Designing an antibody against dihydroneopterin aldolase

The target, dihydroneopterin aldolase from unclassified Sorangiineae: MDERTTLADARQRLRHVFIRDLMVPCFIGVPAPEREQAQRLRINLDLAVREEPGPLADELHSVVDYEKIVKKTRACVRNAHVKLLETLAEQIMAICLEDARVHLARVRLEKLDVFPDSTAGIEIERHGAALGTPDLQRRAEPG

The starting heavy and light variable domains, each numbered sequentially: VH: DVQLQESGPGLVKPSQSLSLTCTVTGYSFIKVYAWNWIRQFPGNELEWMGYISFDGIKHYNPSLKSRISITRDTSKNQFFLQLNPVTTEDTATYYCARSILALIYFDYWGQGTLVTVSA VL: DIKMTQSPSLMSASPGEKVTMTCSASSSIEDIYWYQQKPRSSPKPWIYLTDDLESGVPARFSGSGSGTSYSLTISSMEAEDAATYYCQQGERRPLTFGAGTKLEIK

Here is the predicted structure of the unmutated complex.
């Protein structure tokens, strides 16, 4: 609950864009010769996106393209050449932060098949490098 | 704007070592990129040679066996190719290139540098 | 290794013609990438993830395909489209390119 209200913020002119429960097969953490045992990886992305002060056209280029983010994220997991879930999360984070309008992104990766009765994973949060809202930069940033 | 620029000798003798430098400007090395060497032979065929990832992990084309070494100097925003020993079949235009997602595609390419290997 | 086979190796088209060139993979992959190269220039990214145009690529270009069969299409040829086009897979090491399709204006 509190995570959703933190990302969308009318006072800071932040819109929440999100991807919930993106499920992909993953081989990270399995021996390469025996990659027949895919794990389910659950991905949750949360982006706080700056709203432009000008008129909002009803056009896709005026907003962050979450379909492109999903497509790149699937390719990133499919093509994973890294051994650590932490490293994969950073690569997905870079995808989320490509659009300069993204003020803050949160990436959560969960391995669903490590334990029969629990979920294990990682969550990272990063601020974007280019900020269009100076007040956000001067306030204490969560990250 | 990110720019990549290759530098190094244009002529190398067979059985010696080829050493090239790629200098990256307009951007710092960051964790999410892989830094690649790609060559184009005189018949225009492209060959991926290898990369060094943001964590310093290296992957090489098996066709180059143990002849290739890719290293980096993050303080100078440079990465390097060594190919040793070379033969006349290594004559090619050598490009450095960045990949956005590890080994997916190459979004920035250098101008290329022609290296001729001849006796 | 995944071998990428492009066809035809050379083709010509008049202004306004529809152009289609193909790229085949020796085993099934999810996506490919296309590059445009003009003489004395490095390859330029053109289409990523099979069907997404890079910034600045004219809308007359499109990509399609799945599995082992992919294509690049120009709906209406223009003189500036004359170039060599390479496809590339990035799913399995070593990364591999097709041999290229050289497209000439007629």
């Amino acid at each position: 609950m509190d995570e959703r209200t933190t990302l969308a913020d009318a006072r800071q002119r932040l819109r929440h864009v999100f991807i919930r429960d993106l499920m992909v097969p993953c081989f990270i953490g399995v021996p390469a010769p025996e990659r027949e045992q895919a794990q389910r990886l659950r991905i949750n992305l949360d982006l706080a996106v700056r709203e432009e002060p000008g008129p909002l056209a009803d056009e896709l280029h005026s907003v962050v393209d979450y379909e492109k983010i999903v497509k790149k994220t699937r390719a990133c997991v499919r093509n994973a050449h890294v051994k650590l879930l932490e490293t994969l999360a950073e690569q997905i984070m870079a995808i989320c932060l490509e659009d300069a309008r993204v003020h803050l992104a949160r990436v959560r990766l969960e391995k669903l098949d490590v334990f029969p009765d629990s979920t294990a994973g990682i969550e990272i949060e990063r601020h974007g490098a280019a900020l269009g809202t100076p007040d956000l930069q001067r306030r204490a940033e969560p990250g | 704007d990110v720019q990549l620029q290759e530098s190094g000798p244009g002529l190398v003798k067979p059985s010696q070592s080829l050493s090239l430098t790629c200098t990256v400007t307009g951007y710092s090395f960051i964790k999410v990129y892989a830094w690649n060497w790609i060559r184009q032979f005189p018949g225009n065929e492209l060959e991926w040679m290898g990369y060094i990832s943001f964590d310093g992990i290296k992957h090489y084309n098996p066709s180059l066996k143990s002849r290739i070494s890719i290293t980096r100097d993050t303080s100078k925003n440079q990465f390097f190719l060594q190919l040793n020993p070379v033969t006349t079949e290594d004559t090619a235009t050598y490009y450095c290139a960045r990949s956005i997602l590890a080994l997916i595609y190459f979004d920035y390419w250098g101008q290329g540098t022609l290296v001729t290997v001849s006796a | 290794d995944i071998k990428m086979t492009q066809s035809p190796s050379l083709m010509s088209a008049s202004p306004g013609e529809k152009v289609t060139m193909t790229c085949s993979a020796s085993s099934s992959i999810e996506d490919i990438y296309w590059y445009q190269q003009k003489p004395r220039s490095s390859p330029k990214p053109w289409i990523y993830l099979t069907d997404d145009l890079e910034s600045g690529v004219p809308a007359r270009f499109s990509g399609s395909g799945s599995g082992t069969s992919y294509s690049l299409t120009i709906s209406s040829m223009e003189a500036e489209d004359a170039a060599t086009y390479y496809c590339q897979q990035g799913e399995r090491r070593p990364l591999t390119f097709g041999a290229g399709t050289k497209l000439e204006i007629k």

Every structure and binding verdict here comes from computation rather than experiment.

1. Q: Is heavy Tyr105Phe/light Arg93Phe predicted to weaken the starting design's binding? A: No, to strengthen it, and this becomes the working design. Light Arg93 hydrogen-bonds to target His81, whereas Phe93 rests against it, a pairing that suits two rings. Heavy 105 has no lasting contact either way, but its loop, CDR-H3, engages further: Leu101 meets target Val82, Ile104 meets His81, and Ala102 gains a backbone hydrogen bond to Gln91. The mutations share the credit.

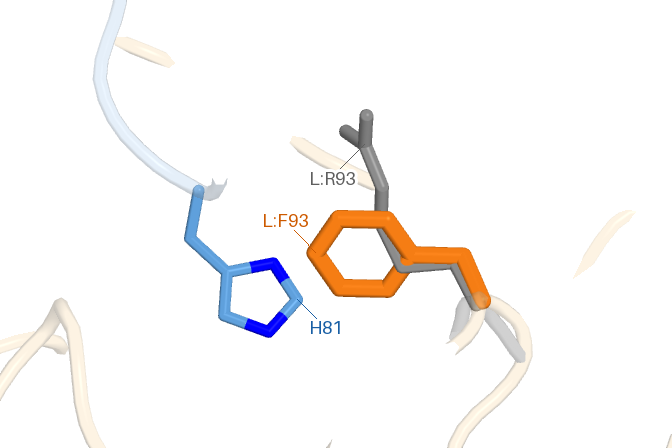
Light Arg93Phe beside target His81, with the old binder laid onto the new pose, the old side chain gray, the new one orange and target residues blue. Each close-up shows one of several predicted models, with close polar atoms joined by dashes; a bond that most other predictions lack is treated as absent in the text.

2. Q: Relative to the working design, is heavy Val32Ala/Leu101Ile a tighter or looser binder in the model? A: Tighter, and both mutations carry forward. In CDR-H1, Ala32 still lies against target Glu90 and Gln91, though it gives up valine's Ala94 contact and backbone hydrogen bond to Gln91. Heavy 101 moves from target Val82 to Gln91, and heavy Ile104 leaves His81. These contacts do not readily explain the gain.

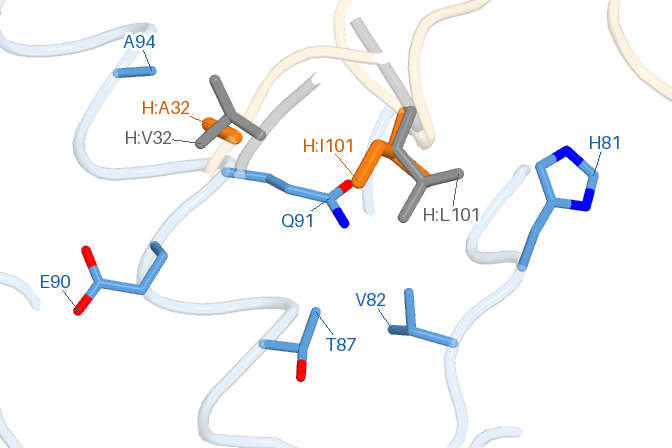
Heavy Val32Ala/Leu101Ile with target His81, Val82, Thr87, Glu90, Gln91 and Ala94.

3. Q: Is light Tyr33His/Phe93Thr expected to bind more tightly than the working design? A: No, more weakly. Light Tyr33 only grazes target Asn79, and His33 holds no contact. Thr93 loses the hold on target His81, perhaps because it lacks phenylalanine's reach and flat face. The binder shifts, separating heavy Ile100 and Ala102 from target Gln91 and breaking light Glu91's salt bridge to Arg78.

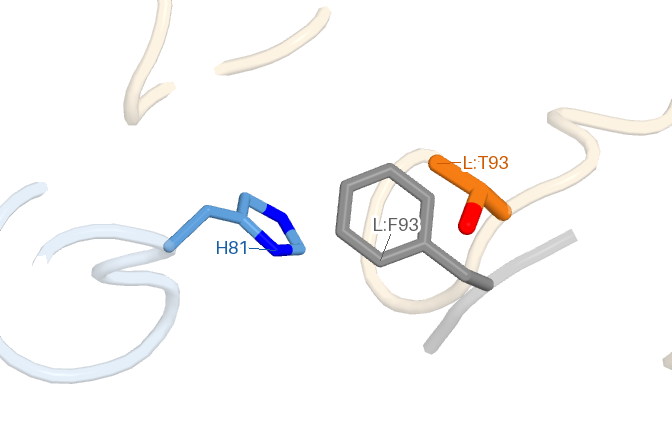
Light Phe93Thr with target His81.

4. Q: Will the target be held less tightly in the model after heavy Ser28Lys/Leu103Glu with light Glu91Gln? A: Yes, far less, and no reliable pose emerges. In the working design, heavy Ser28 has no lasting contact, heavy Leu103 lies against target Lys72 and Ala75, and light Glu91 pairs with target Arg78. Putting a charge in leucine's place and neutralizing a salt bridge could each be costly, but their effects cannot be separated.

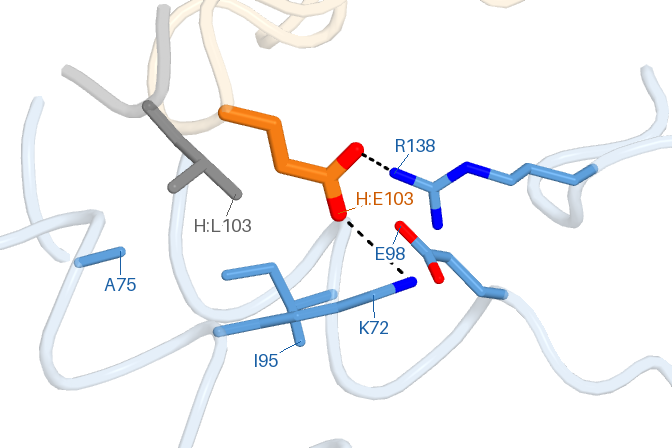
Heavy Leu103Glu with target Lys72, Ala75, Ile95, Glu98 and Arg138.

5. Q: Up, down or flat: predicted binding after heavy Ala32Leu/light Phe93Asp? A: Down. Heavy Leu32 touches target Ala94 instead of Glu90 and Gln91, and light Asp93 lets go of His81. The pose moves, bringing heavy Tyr27 to target Pro134 but taking heavy Ile100 and Ala102 off Gln91. This echoes candidate 3, suggesting that a short polar side chain is a poor substitute for the ring at light 93.

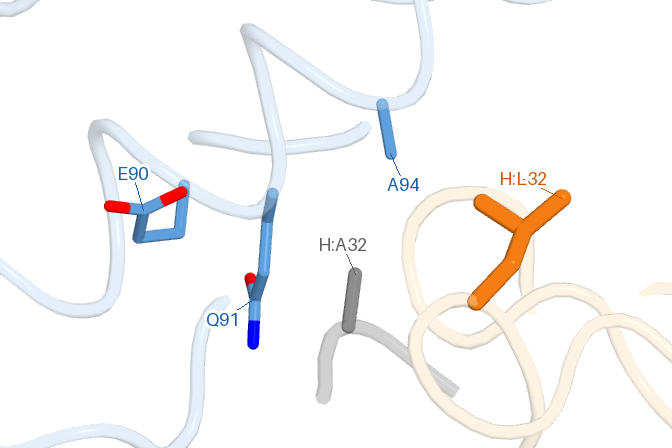
Heavy Ala32Leu with target Glu90, Gln91 and Ala94.

6. Q: Might heavy Phe54Gln/light Asp31Asn make for a weaker predicted binder? A: Yes, a weaker one. Heavy 54, in CDR-H2, has no stable contact before or after. Light Asp31, in CDR-L1, forms a salt bridge with target Arg78, which the similarly shaped but neutral Asn31 cannot do. In the altered pose, light Glu30 bridges to Arg78 while light Glu91 stops doing so, and light Gly90 gains a backbone hydrogen bond to His81. The missing charge is a plausible cause.

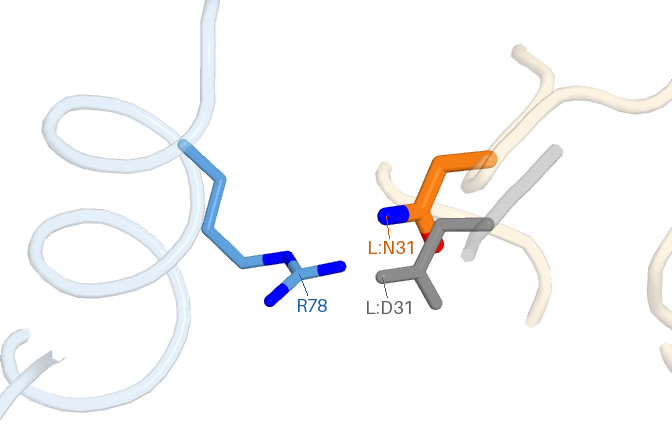
Light Asp31Asn with target Arg78.

7. Q: Compared with the working design, is light Glu30Ser/Leu49Arg modelled as tighter or looser? A: Much looser, with no dependable placement on the target. Before the mutations, light Glu30 leans on target Arg78, while Leu49, in CDR-L2, sits against Lys71, Lys72 and Ala75 and makes a backbone hydrogen bond to Lys71. Removing an acid and adding a base probably works against this positively charged helix.

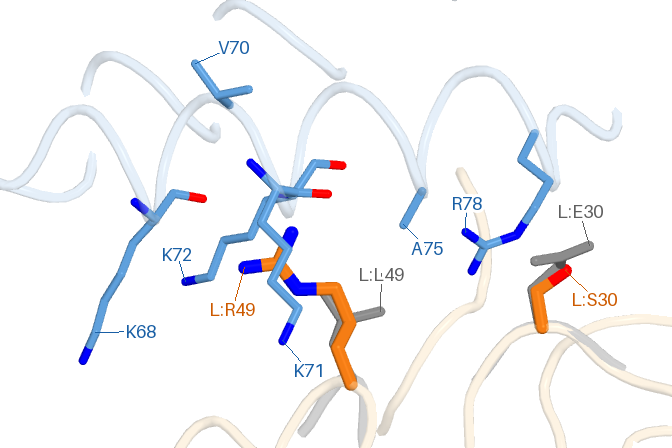
Light Leu49Arg/Glu30Ser laid onto the earlier design's pose, with target Lys68, Val70, Lys71, Lys72, Ala75 and Arg78.

8. Q: Does light Tyr48Arg/Leu49Gly/Gly90Arg have a tighter predicted grip than the working design? A: No, a far weaker one, and the model cannot settle on a complex. The working design's framework residue Tyr48 rests on target Lys72 next to Leu49, while light Gly90 just brushes target Asn79 and His81. Glycine at 49 removes the side chain that covers the helix, and the new arginines may be repelled by the target's basic residues.

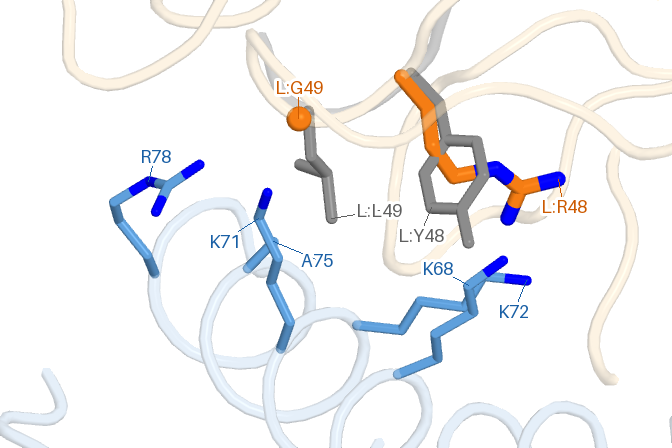
Light Leu49Gly/Tyr48Arg laid onto the earlier design's pose, with target Lys68, Lys71, Lys72, Ala75 and Arg78.

9. Q: Is the target expected to be bound less tightly after heavy Ile104His/light Asp31Trp? A: Yes, less tightly. Heavy 104 goes from no lasting contact to skimming target Asn79. Light Trp31 spreads over target Ala75, Arg78 and Asn79 but forfeits aspartate's salt bridge. As the binder moves, heavy Lys31 reaches target Glu90, light Glu30 pairs with Arg78, and light Gly90 makes a backbone hydrogen bond to Asn79. Together with candidate 6, this suggests that charge matters more than bulk at light 31.

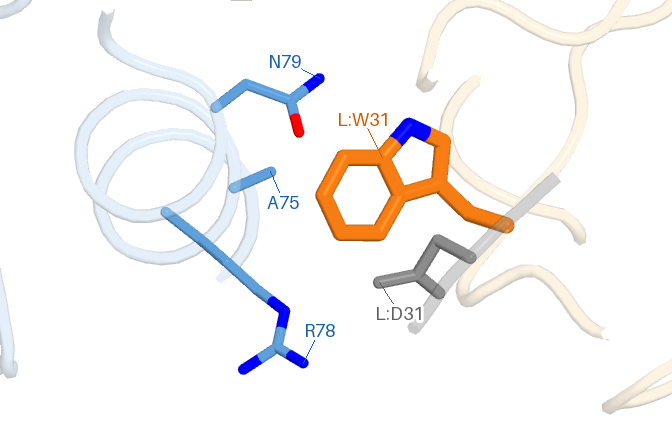
Light Asp31Trp with target Ala75, Arg78 and Asn79.

10. Q: Up, down or flat: computed binding after heavy Lys31Ile/Phe54Ala? A: Roughly flat, so the working design stays. Heavy Ile31 settles against target Thr87 and Glu90, where lysine has no steady partner, and heavy 54 still holds no contact. The pose shifts, adding heavy Tyr33 against target Ala94 and heavy Ala102 against Ala80. Extra contacts alone evidently do not ensure a better prediction.

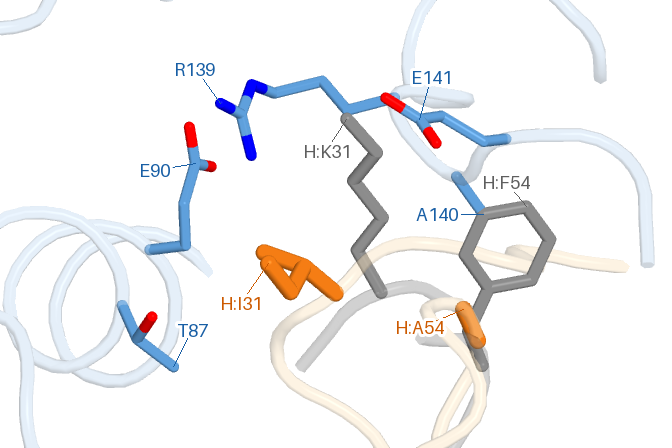
Heavy Lys31Ile/Phe54Ala with target Thr87, Glu90, Arg139, Ala140 and Glu141.

11. Q: Would heavy Ile101Val/light Asp52Thr weaken binding in the model? A: No, it is about equivalent, and is not adopted. The shorter heavy Val101 only just reaches target Gln91. Light Thr52 trades aspartate's salt bridge to target Lys71 for a hydrogen bond and touches Lys68, which may compensate. Heavy Lys31 now meets target Glu90 but also comes near the like-charged Arg126.

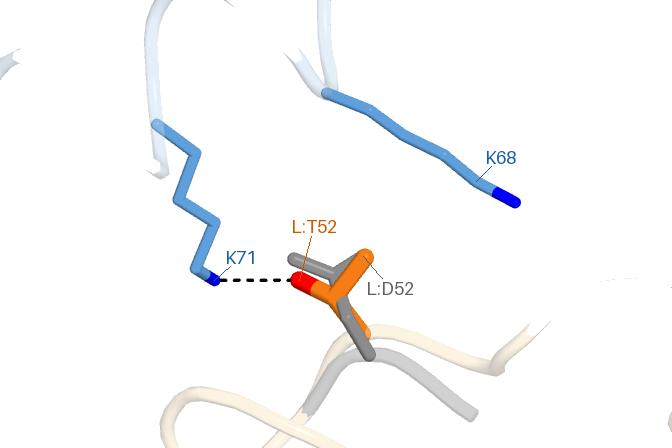
Light Asp52Thr with target Lys68 and Lys71.

12. Q: Relative to the working design, is heavy Ser28Val/light Leu49Arg predicted to be tighter or looser? A: Far looser, with no trustworthy pose. Heavy Ser28 has no stable contact to lose, so suspicion falls on replacing light Leu49, which lies over target Lys71, Lys72 and Ala75. Candidates 7 and 8 fare similarly with arginine and glycine there. Leucine's nonpolar fit looks important, although it is never changed alone.

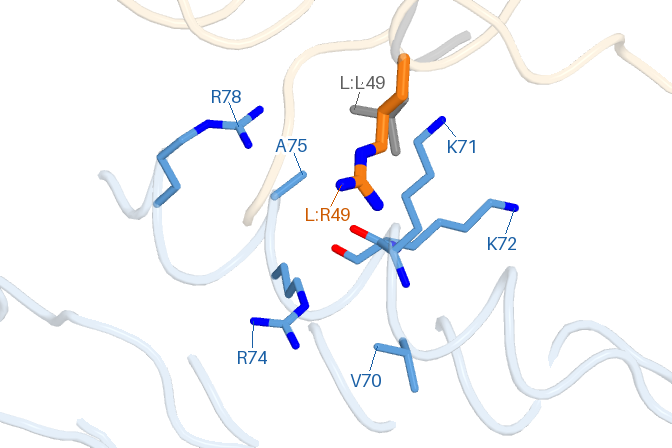
Light Leu49Arg laid onto the earlier design's pose, with target Val70, Lys71, Lys72, Arg74, Ala75 and Arg78.

13. Q: Does heavy Phe54Ala/Ile100Leu bind more tightly than the working design in the model? A: Yes, and it takes over as the working design. Heavy 100 moves from target Gln91 to Ile95, a natural hydrophobic partner for leucine. In the adjusted pose, heavy Ala32 and Ile101 gain backbone hydrogen bonds to target Gln91, and heavy Ala102 nestles against it. Heavy 54 again has no lasting contact, which makes Leu100 the likelier contributor, though this is an inference.

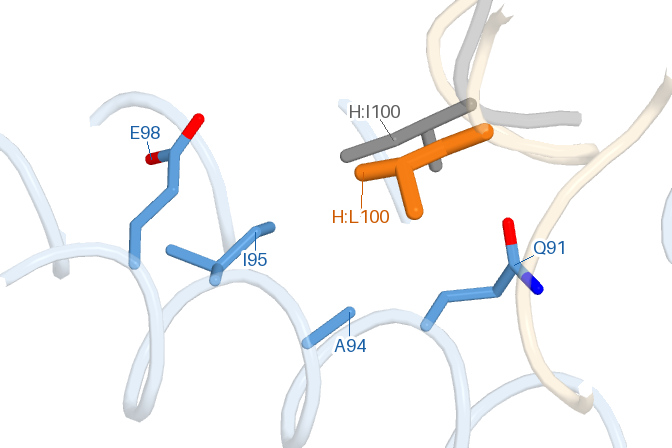
Heavy Ile100Leu with target Gln91, Ala94, Ile95 and Glu98.

14. Q: Will predicted binding be less tight after heavy Ala32Val/Ala102His? A: Yes, by a large margin. Heavy Val32 keeps alanine's contacts with target Glu90 and Gln91. Heavy His102 retains the contacts with Cys76 and Gln91 and the backbone hydrogen bonds to Asn79 and Gln91, while also pressing on Asn79, Ala80 and Val82. Yet the binder shifts, heavy Ile101 stops resting on target Gln91, and light Phe93 leaves His81. The larger side chains may crowd a closely fitted site.

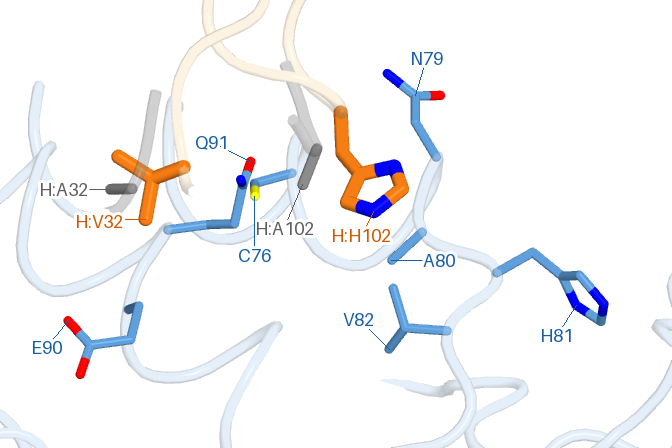
Heavy Ala102His/Ala32Val with target Cys76, Asn79, Ala80, His81, Val82, Glu90 and Gln91.

15. Q: Up, down or flat: modelled binding after heavy Lys31Val/Ile104Pro/Asp107Glu? A: Up, and all three mutations enter the working design. Heavy Val31 removes a positive charge near target Arg126 and lies against Glu90 and Arg138. Pro104 sits on target His81, which isoleucine only grazes, and may stiffen the loop. The longer Glu107 reaches a salt bridge with target Lys72, though like aspartate it remains near the negative Glu98. Any of these could contribute.

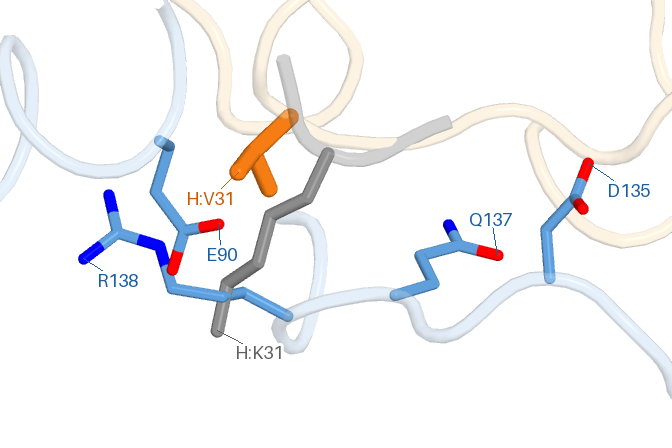
Heavy Lys31Val with target Glu90, Asp135, Gln137 and Arg138.

16. Q: Is heavy Phe29Tyr/Ile101His/Pro104Thr expected to be a weaker binder? A: Yes, weaker, so the working design stands. Unlike phenylalanine, heavy Tyr29 engages the target, hydrogen-bonding to Glu90 and touching Met93, Ala94 and Leu136. However, His101 no longer lies against target Gln91, despite keeping its backbone hydrogen bond and Val82 contact, and Thr104 scarcely reaches His81. The losses in CDR-H3 may outweigh the new contacts.

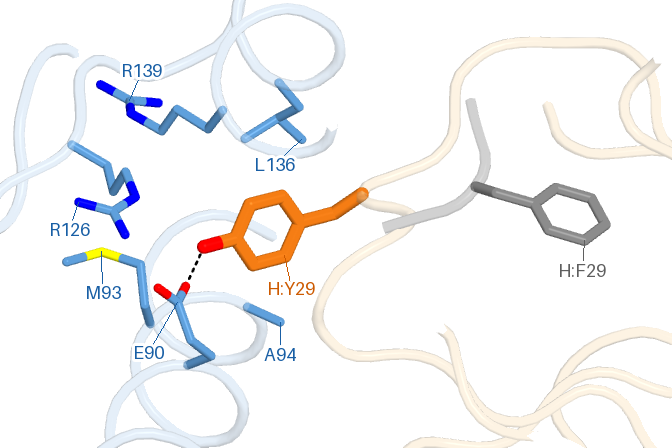
Heavy Phe29Tyr, with the old binder laid onto the new pose, beside target Glu90, Met93, Ala94, Arg126, Leu136 and Arg139.

The best design is candidate 15, which also carries the mutations of candidates 1, 2 and 13. It is predicted to bind far better than the starting design, with a confidently modelled interface.

Its sequence: VH: DVQLQESGPGLVKPSQSLSLTCTVTGYSFIVAYAWNWIRQFPGNELEWMGYISADGIKHYNPSLKSRISITRDTSKNQFFLQLNPVTTEDTATYYCARSLIALPFFEYWGQGTLVTVSA VL: DIKMTQSPSLMSASPGEKVTMTCSASSSIEDIYWYQQKPRSSPKPWIYLTDDLESGVPARFSGSGSGTSYSLTISSMEAEDAATYYCQQGERFPLTFGAGTKLEIK

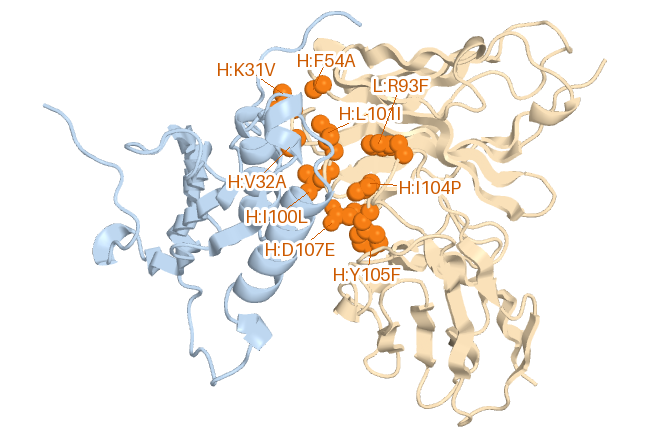
The whole final complex, with the target pale blue, the binder pale orange and side chains that differ from the start as orange spheres.

What does this target want from a binder? Because the mutations come in groups, each preference is an inference. Along the target's basic helix, the predictions favor acids: light Asp31 and Glu91 for Arg78, light Asp51 and Asp52 for Lys71, and heavy Glu107 for Lys72, with threonine apparently tolerated at light 52. Among these, light Tyr48, light Leu49 and heavy Leu103 supply uncharged surface against Lys68, Lys71, Lys72 and Ala75.

Around target Glu90 and Gln91, the predictions favor compact nonpolar residues: heavy Val31, Ala32, Ile101 and Ala102, the last three making backbone hydrogen bonds to Gln91. Heavy Leu100 suits target Ile95, and the rings of light Phe93 and heavy Pro104 suit His81.

The predictions argue against adding positive charge opposite the basic helix, replacing light Leu49, removing the acid at light 31, putting short polar residues at light 93, and enlarging heavy 32 or 102. They give little reason to pursue extra contacts at the expense of those already holding target Arg78, His81 and Gln91.